Design review of a minibinder against a Flammeovirga HTH tetR-type domain-containing protein

The target is an HTH tetR-type domain-containing protein from Flammeovirga.

Target sequence: MRPQKINDEELIKSIFQSIRSKGFDGVSIRDLEKCSGLKKASLYHRFPNGKIEMTQKVMAFVADWVSQNILSFLKDQNLDIETRLDKALENISLFYNNGEYTCLFKALSLENSYSIFDKELEKGMTNWIGAWEQFGIDKGLDPILAKENAVKVMIQIQGALTVSKVMKKNEVFTQTLKNIAQLYQL

Starting binder sequence: MSKAEVKTQEDMYEYLDEMIRDFREMIAEARAEGDLKFAEELEESFESFLSLLKRDFPEYMASQ

Folding the sequences together gives this model.
């Protein structure tokens, strides 16, 4: 509405980067004005429920992107197992900027954000683990091992993002993606 | 509630207080500038926010 210089997708992406960097409690309305180029009144007009609504829209956007660009490849019946993994890992690397970005699971799992967004976070993690579990089953793993490996993948990705950021060494993340292939003997 | 949980709730309630003040200030400013259509749009947004507070933050609303 006022002003309409930025479309909804572009706006959600800019808000995503702020939340990813500072967390729900750490991001301010001034931060959101800077990243969006919109005044506070315009932000509240577009998002009447404020930071909570903006965060919910960011989570929905991210969940959709992850489903289409990562999880779909793990489950794609038209691709062989090696190609599914290669495409998923490539897009995981792109999504996290080769390990430089903070994961929303970490950014939103503390303090106020967890109590507000716990169901969305749980659904997101369930979808990630479910896709890796199905990938393992399609690879030929027994169901118990497929589930165990799916959980290990998510633990390794989350841990690698933290270790890479703290150590300022992106190769921790890139080596972790290679280690994930080894969980599936690829 | 632990001390950390009390502090976290206080920070959330301060945020909610700030949003209410911001809506009231923005609506008043739009009216003072003669932008009555925008003021009405902000009032609709404020009503939506208050509905969320009644649904999701009933303890906060009870303390108001």
């Amino acid at each position: 509405m006022r002003p309409q210089k930025i479309n909804d997708e572009e706006l959600i992406k800019s808000i995503f980067q702020s939340i990813r960097s500072k967390g729900f409690d750490g991001v301010s309305i001034r931060d959101l004005e800077k990243c969006s180029g919109l005044k506070k009144a315009s932000l509240y007009h577009r998002f009447p429920n404020g930071k909570i609504e903006m965060t919910q829209k960011v989570m929905a956007f991210v969940a959709d992107w992850v489903s289409q660009n990562i999880l779909s490849f793990l489950k794609d019946q038209n691709l062989d197992i090696e190609t599914r993994l290669d495409k998923a890992l490539e897009n995981i690397s792109l999504f996290y900027n080769n390990g430089e970005y903070t994961c929303l699971f970490k950014a939103l799992s503390l303090e106020n954000s967890y109590s507000i967004f716990d169901k969305e976070l749980e659904k997101g993690m369930t979808n990630w683990i479910g896709a890796w579990e199905q990938f393992g089953i399609d690879k030929g793993l027994d169901p118990i091992l497929a589930k165990e490996n799916a959980v290990k993948v998510m633990i390794q990705i989350q841990g690698a993002l933290t270790v890479s950021k703290v150590m300022k060494k992106n190769e921790v993340f890139t080596q972790t993606l290679k280690n994930i292939a080894q969980l599936y003997q690829l | 509630m632990s001390k950390a949980e009390v502090k976290t709730q206080e920070d959330m309630y301060e945020y909610l207080d700030e949003m209410i003040r911001d809506f009231r200030e923005m609506i008043a400013e739009a009216r003072a500038e003669g932008d009555l259509k925008f003021a009405e749009e902000l009032e609709e947004s404020f009503e939506s926010f208050l509905s969320l507070l009644k649904r999701d933050f009933p303890e906060y609303m009870a303390s108001q």

All structures and binding outcomes here are computed predictions, and none comes from a laboratory measurement.

Trial 1 makes the swaps F23->Y in the binder's first helix and S45->E in its second. The starting design, which is the baseline, has no reliably placed complex, so neither old residue has assignable contacts. Under these swaps, the interface is predicted to become weaker. The variant, with its added hydroxyl and negative charge, is also placed uncertainly, so contacts cannot explain the result.

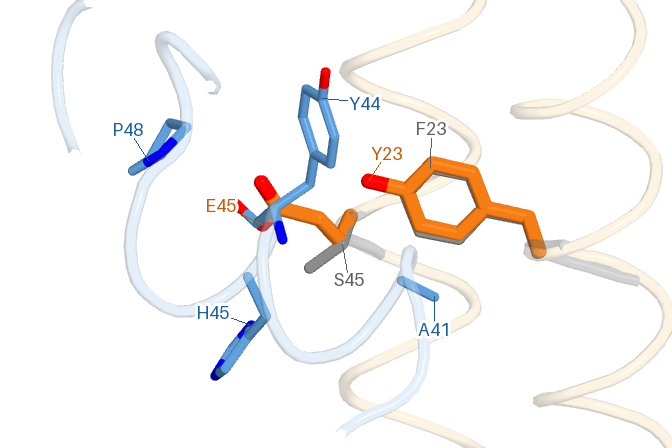
Binder swaps S45->E and F23->Y near target A41, Y44, H45 and P48, with the old binder laid onto the new pose, old side chains in gray, new ones in orange and target residues in blue. Here and below, any dashes link polar atoms that lie close in one sampled model; the discussion ignores those that don't recur across predictions.

Trial 2 tries binder F38->E in the second helix and F57->L in a loop, neither with known target partners. In simulations of the complex, the variant is predicted to bind less favorably than the baseline. No dependable pose emerges, and the loss of two aromatic rings is only a possible cause.

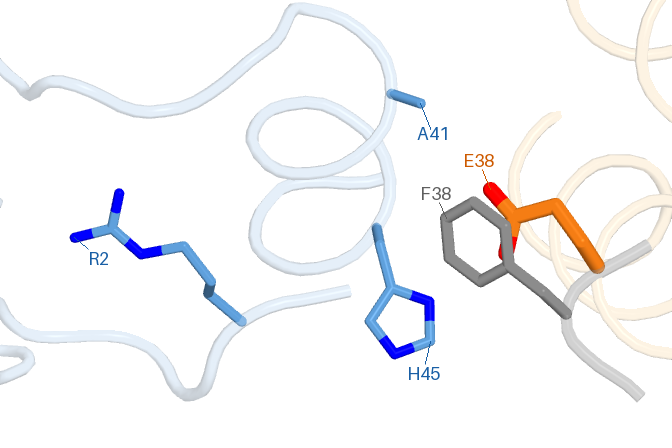
Binder swap F38->E with target R2, A41 and H45.

Trial 3 pairs Y15->F in the binder's first helix with E41->S in its second, again without known contacts. The variant's predicted grip on the target loosens. It gives up a hydroxyl and a carboxylate, but its position is too uncertain to show whether either matters.

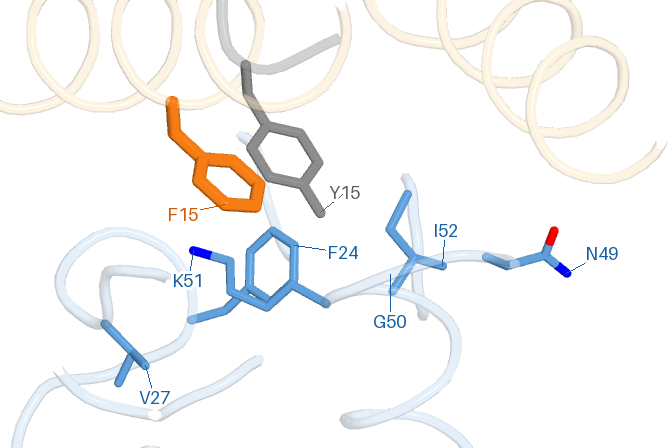
Binder swap Y15->F with target F24, K51, I52 and their neighbors.

Trial 4 makes F38->Y and E41->R, about a turn apart on the binder's second helix, where the old contacts are undefined. With these swaps, the interface is expected to weaken. The complex stays unresolved, and the added hydroxyl cannot be judged apart from the charge reversal.

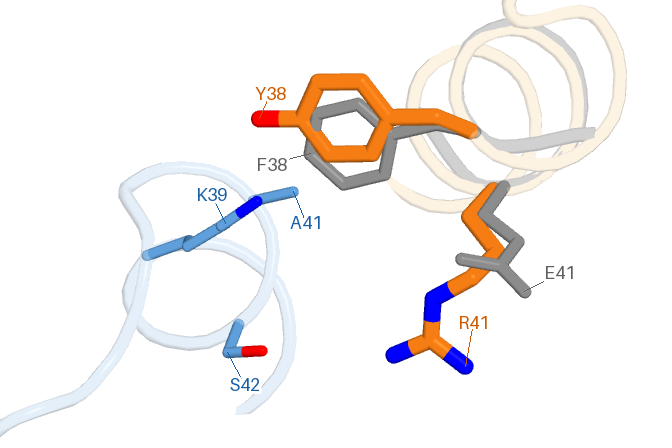
Binder swaps F38->Y and E41->R near target K39, A41 and S42, with the old binder laid onto the new pose.

Trial 5 combines binder F38->L and S45->N, two second-helix sites without established partners. In simulations, this variant's computed binding is less favorable than the baseline's. It finds no trustworthy orientation, leaving the cause open.

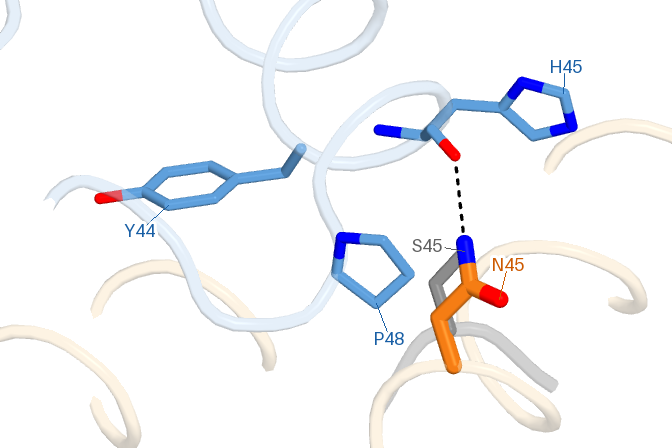
Binder swap S45->N with target Y44, H45 and P48.

Trial 6 joins M19->L in the binder's first helix to F38->L, with the old contacts unknown. The modelled grip loosens. Both sites stay hydrophobic while changing shape, but there is no reliable pose in which to assess their fit.

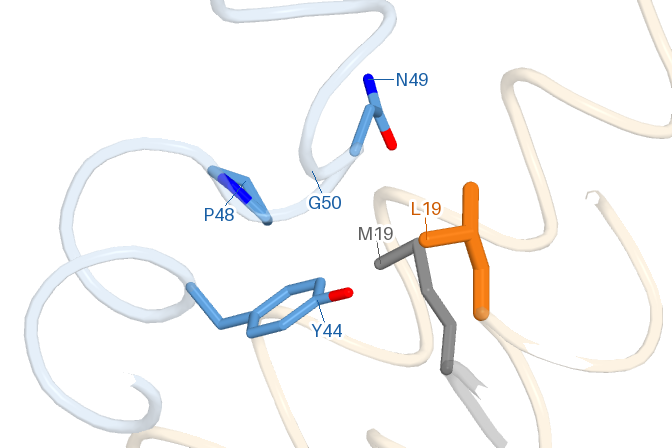
Binder swap M19->L with target Y44, P48, N49 and G50.

Trial 7 makes T8->V and F23->L in the binder's first helix, where neither residue has a defined partner. Under this pair, the predicted interface becomes weaker. A hydroxyl and a ring give way to aliphatic groups, and the placement remains too doubtful to supply a reason.

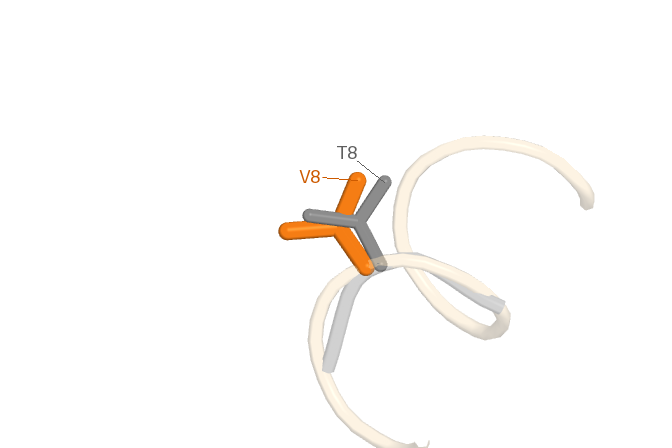
Binder swap T8->V, with the old binder laid onto the new pose and no target residue near enough to draw.

Trial 8 couples binder Y15->F with S48->F in the second helix, both without assignable contacts. The variant is predicted to bind less favorably than the baseline. The extra hydrophobic surface yields no settled pose, so the decline goes unexplained.

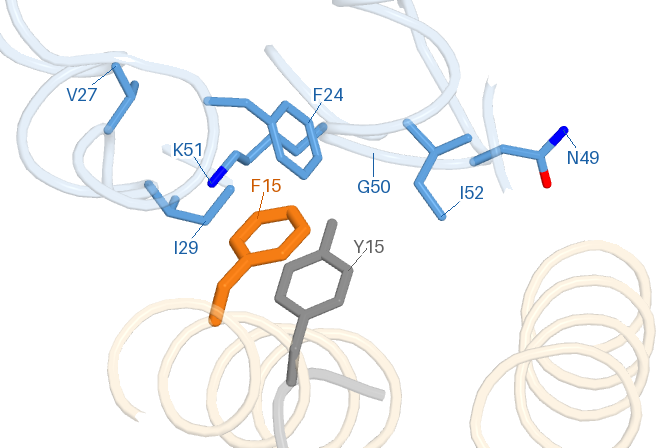
Binder swap Y15->F with target F24, V27, I29 and N49 through I52.

Trial 9 tries binder T8->M with L42->T in the second helix, where the old partners are likewise unknown. The computed grip on the target loosens. Threonine generally suits a helix less well than leucine, which may contribute, but no credible contacts are available to check.

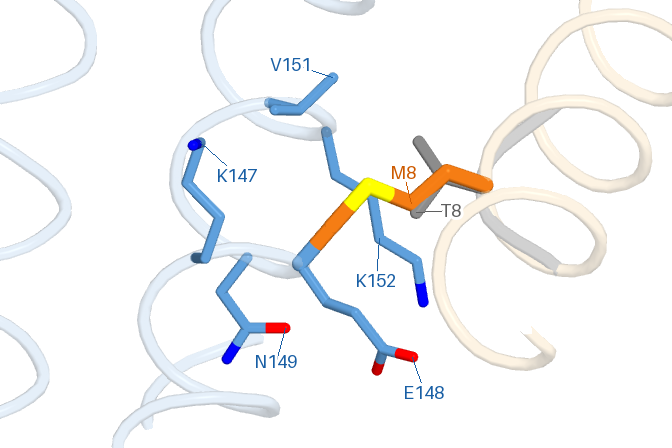
Binder swap T8->M near target K147, E148, N149, V151 and K152, with the old binder laid onto the new pose.

Trial 10 makes S45->A and L52->F in the binder's second helix, neither with known contacts. Under these swaps, the interface is predicted to become far stronger, and the variant becomes the baseline. The complex now has a well-defined pose, with binder A45 resting against target P48 and binder F52 against target N49 and I52. Alanine favors a helix and plausibly suits the nonpolar proline ring better than serine or the glutamate and asparagine tried earlier. Phenylalanine may cover more of the target than leucine does. The trial does not separate their contributions.

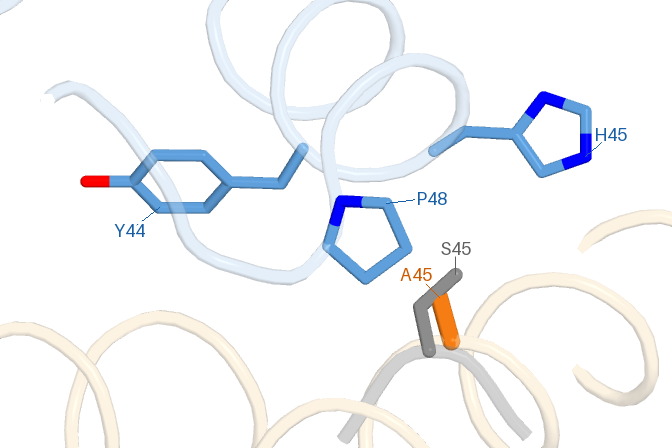
Binder swap S45->A with target Y44, H45 and P48.

Trial 11 tries binder E41->R and F52->M. In the baseline, E41 lies against target H45, and F52 meets target N49 and I52. In simulations, the variant is predicted to bind far less favorably than the baseline. Binder R41 still touches target H45, but binder L42 no longer does, and binder M52 keeps target N49 while losing I52. A flexible methionine probably replaces the broad ring poorly, and arginine may disturb packing around the histidine. Either or both could account for the drop.

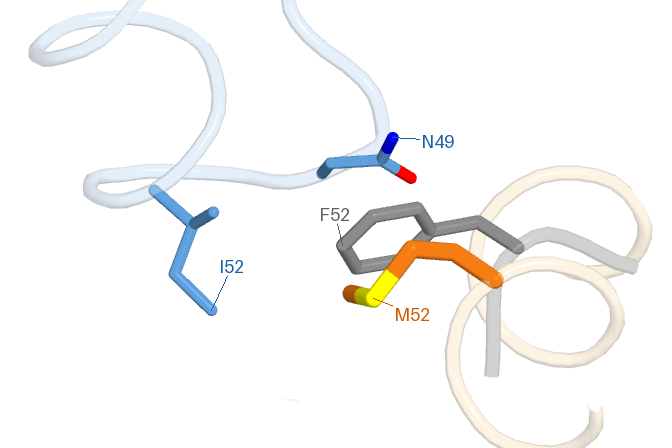
Binder swap F52->M with target N49 and I52.

Trial 12 makes binder T8->A and F23->H. T8 touches target N112, while F23 sits against target Y44 and P48. The predicted grip tightens, and both swaps enter the baseline. Binder A8 retains the N112 contact, and binder H23 keeps both partners while adding a hydrogen bond to the backbone of target P48. Elsewhere, binder Y15 gains contact with target I52, binder D22 hydrogen-bonds to target Y44, and binder F57 reaches target I116, although binder M12 leaves target N112. A ring that both packs and donates a hydrogen bond is a plausible source of the gain, but the alanine may share the credit.

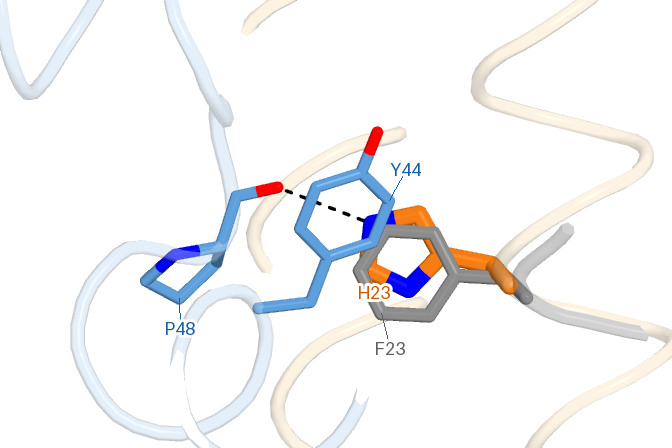
Binder swap F23->H with target Y44 and P48.

Trial 13 makes D11->K and Y13->N in the binder's first helix, where neither residue touches the target consistently. With these swaps, the interface is expected to strengthen, and both join the baseline. Binder K11 forms a salt bridge with target D25, while binder N13 finds no lasting partner. Binder D56 also gains contact with target I116, and binder F38 loses target R2. Replacing a negative charge with a positive one near an aspartate is the likeliest explanation, though neither swap is tested alone.

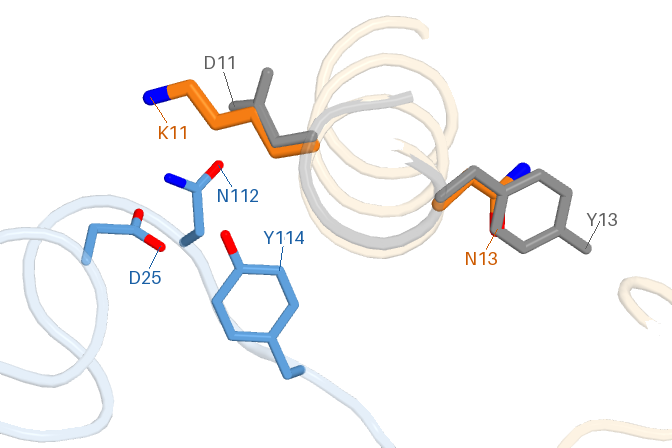
Binder swaps D11->K and Y13->N with target D25, N112 and Y114.

Trial 14 tries binder A8->K and H23->Y. A8 now touches target N112 and Y114, and H23 meets target Y44 and P48, hydrogen-bonding to the latter's backbone. In simulations, the variant's computed binding is about as favorable as that of the baseline, which stays unchanged. Binder K8 contacts target Y114 and hydrogen-bonds to the backbone of S113. Binder Y23 lies against target Y44 and P48 and bonds to both backbones. Binder E41 and F52 gain packing with target H45 and I116 respectively, while binder S48 loses target P48. Tyrosine appears able to fill the histidine's role here, but the extra hydrogen bonds bring no clear net benefit, perhaps because they merely replace bonds to water.

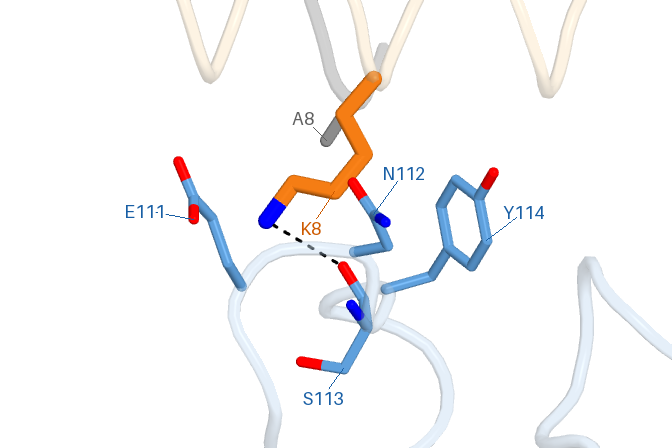
Binder swap A8->K with target E111, N112, S113 and Y114.

Trial 15 makes binder Y15->K and, in the second helix, F49->Y. Y15 nestles against target F24, K51 and I52 and hydrogen-bonds to the K51 backbone, while F49 touches target P48 and N49. The modelled grip loosens greatly, and the baseline stands. Binder K15 keeps target F24 and forms a salt bridge with D25, but loses the other contacts and brings its positive charge close to target K51. Binder Y49 keeps the same partners. The lysine is therefore the likelier culprit, with the salt bridge apparently failing to repay the lost ring, though a cost from F49->Y cannot be excluded.

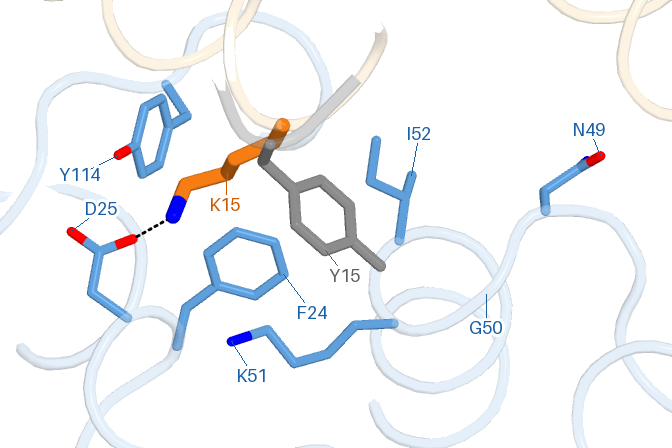
Binder swap Y15->K with target F24, D25, K51, I52 and their neighbors.

Trial 16 tries binder A8->Q and L42->R. A8 contacts target N112 and Y114, and L42 leans on target H45. Under these swaps, the predicted interface becomes far weaker, so neither is kept. Binder Q8 only grazes target E111 through Y114, and binder R42 meets target A41 instead of H45. Binder F38 loses target A41 and H45, binder E41 trades its hydrogen bond to H45 for simple packing, and binder F52 gains target I116. The long, charged arginine probably disrupts the cluster around the histidine, although the looser contact at binder position 8 may also count.

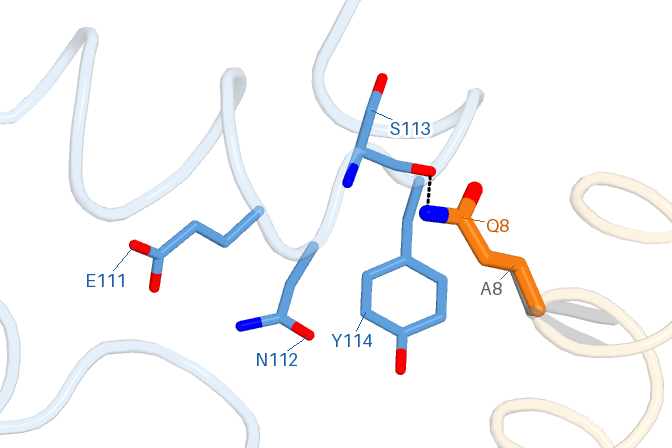
Binder swap A8->Q with target E111, N112, S113 and Y114.

The best design overall comes from trial 13 and carries T8->A, D11->K, Y13->N, F23->H, S45->A and L52->F. It has a confidently modelled interface and is predicted to bind far better than the start.

Final binder sequence: MSKAEVKAQEKMNEYLDEMIRDHREMIAEARAEGDLKFAEELEEAFESFLSFLKRDFPEYMASQ

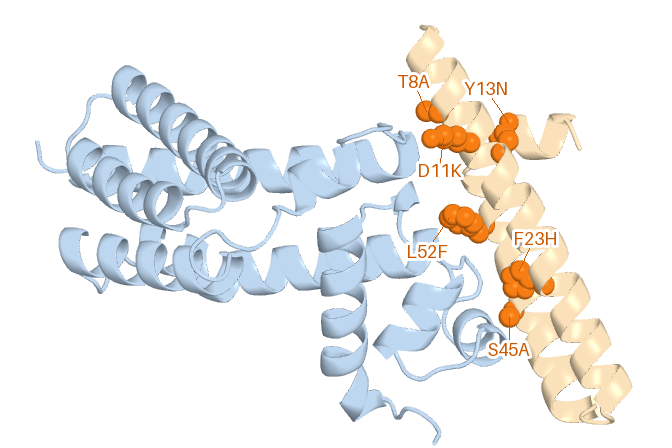
The whole final complex, with the target in pale blue, the binder in pale orange and side chains that differ from the start as orange spheres.

The predictions favor a binder whose two helices cover the target from K40 to I52 with largely nonpolar and aromatic side chains. On the first helix, they favor tyrosine at 15 against target F24, K51 and I52, a positive charge at 11 facing target D25, and a hydrogen-bonding ring at 23 beside target Y44 and P48. Histidine or tyrosine appears to serve there, although tyrosine paired with S45->E does not rescue the starting design. Binder M12, M19 and M26 supply further packing, and binder D22 bonds to target K40 and Y44. Alanine works at binder position 8, but its preference is never isolated.

On the second helix, the predictions favor a small nonpolar residue at 45 against target P48 together with phenylalanine at 52 against target N49 and I52. Binder F38, E41 and L42 surround target H45, binder F49 covers target P48 and N49, and binder D56 and the loop residue F57 reach target I116. The binder swaps to avoid are chiefly lysine at 15, arginine at 42, and methionine at 52 combined with arginine at 41, each judged only within a pair. In these models, a new charge fares best where it adds a partner without displacing existing packing.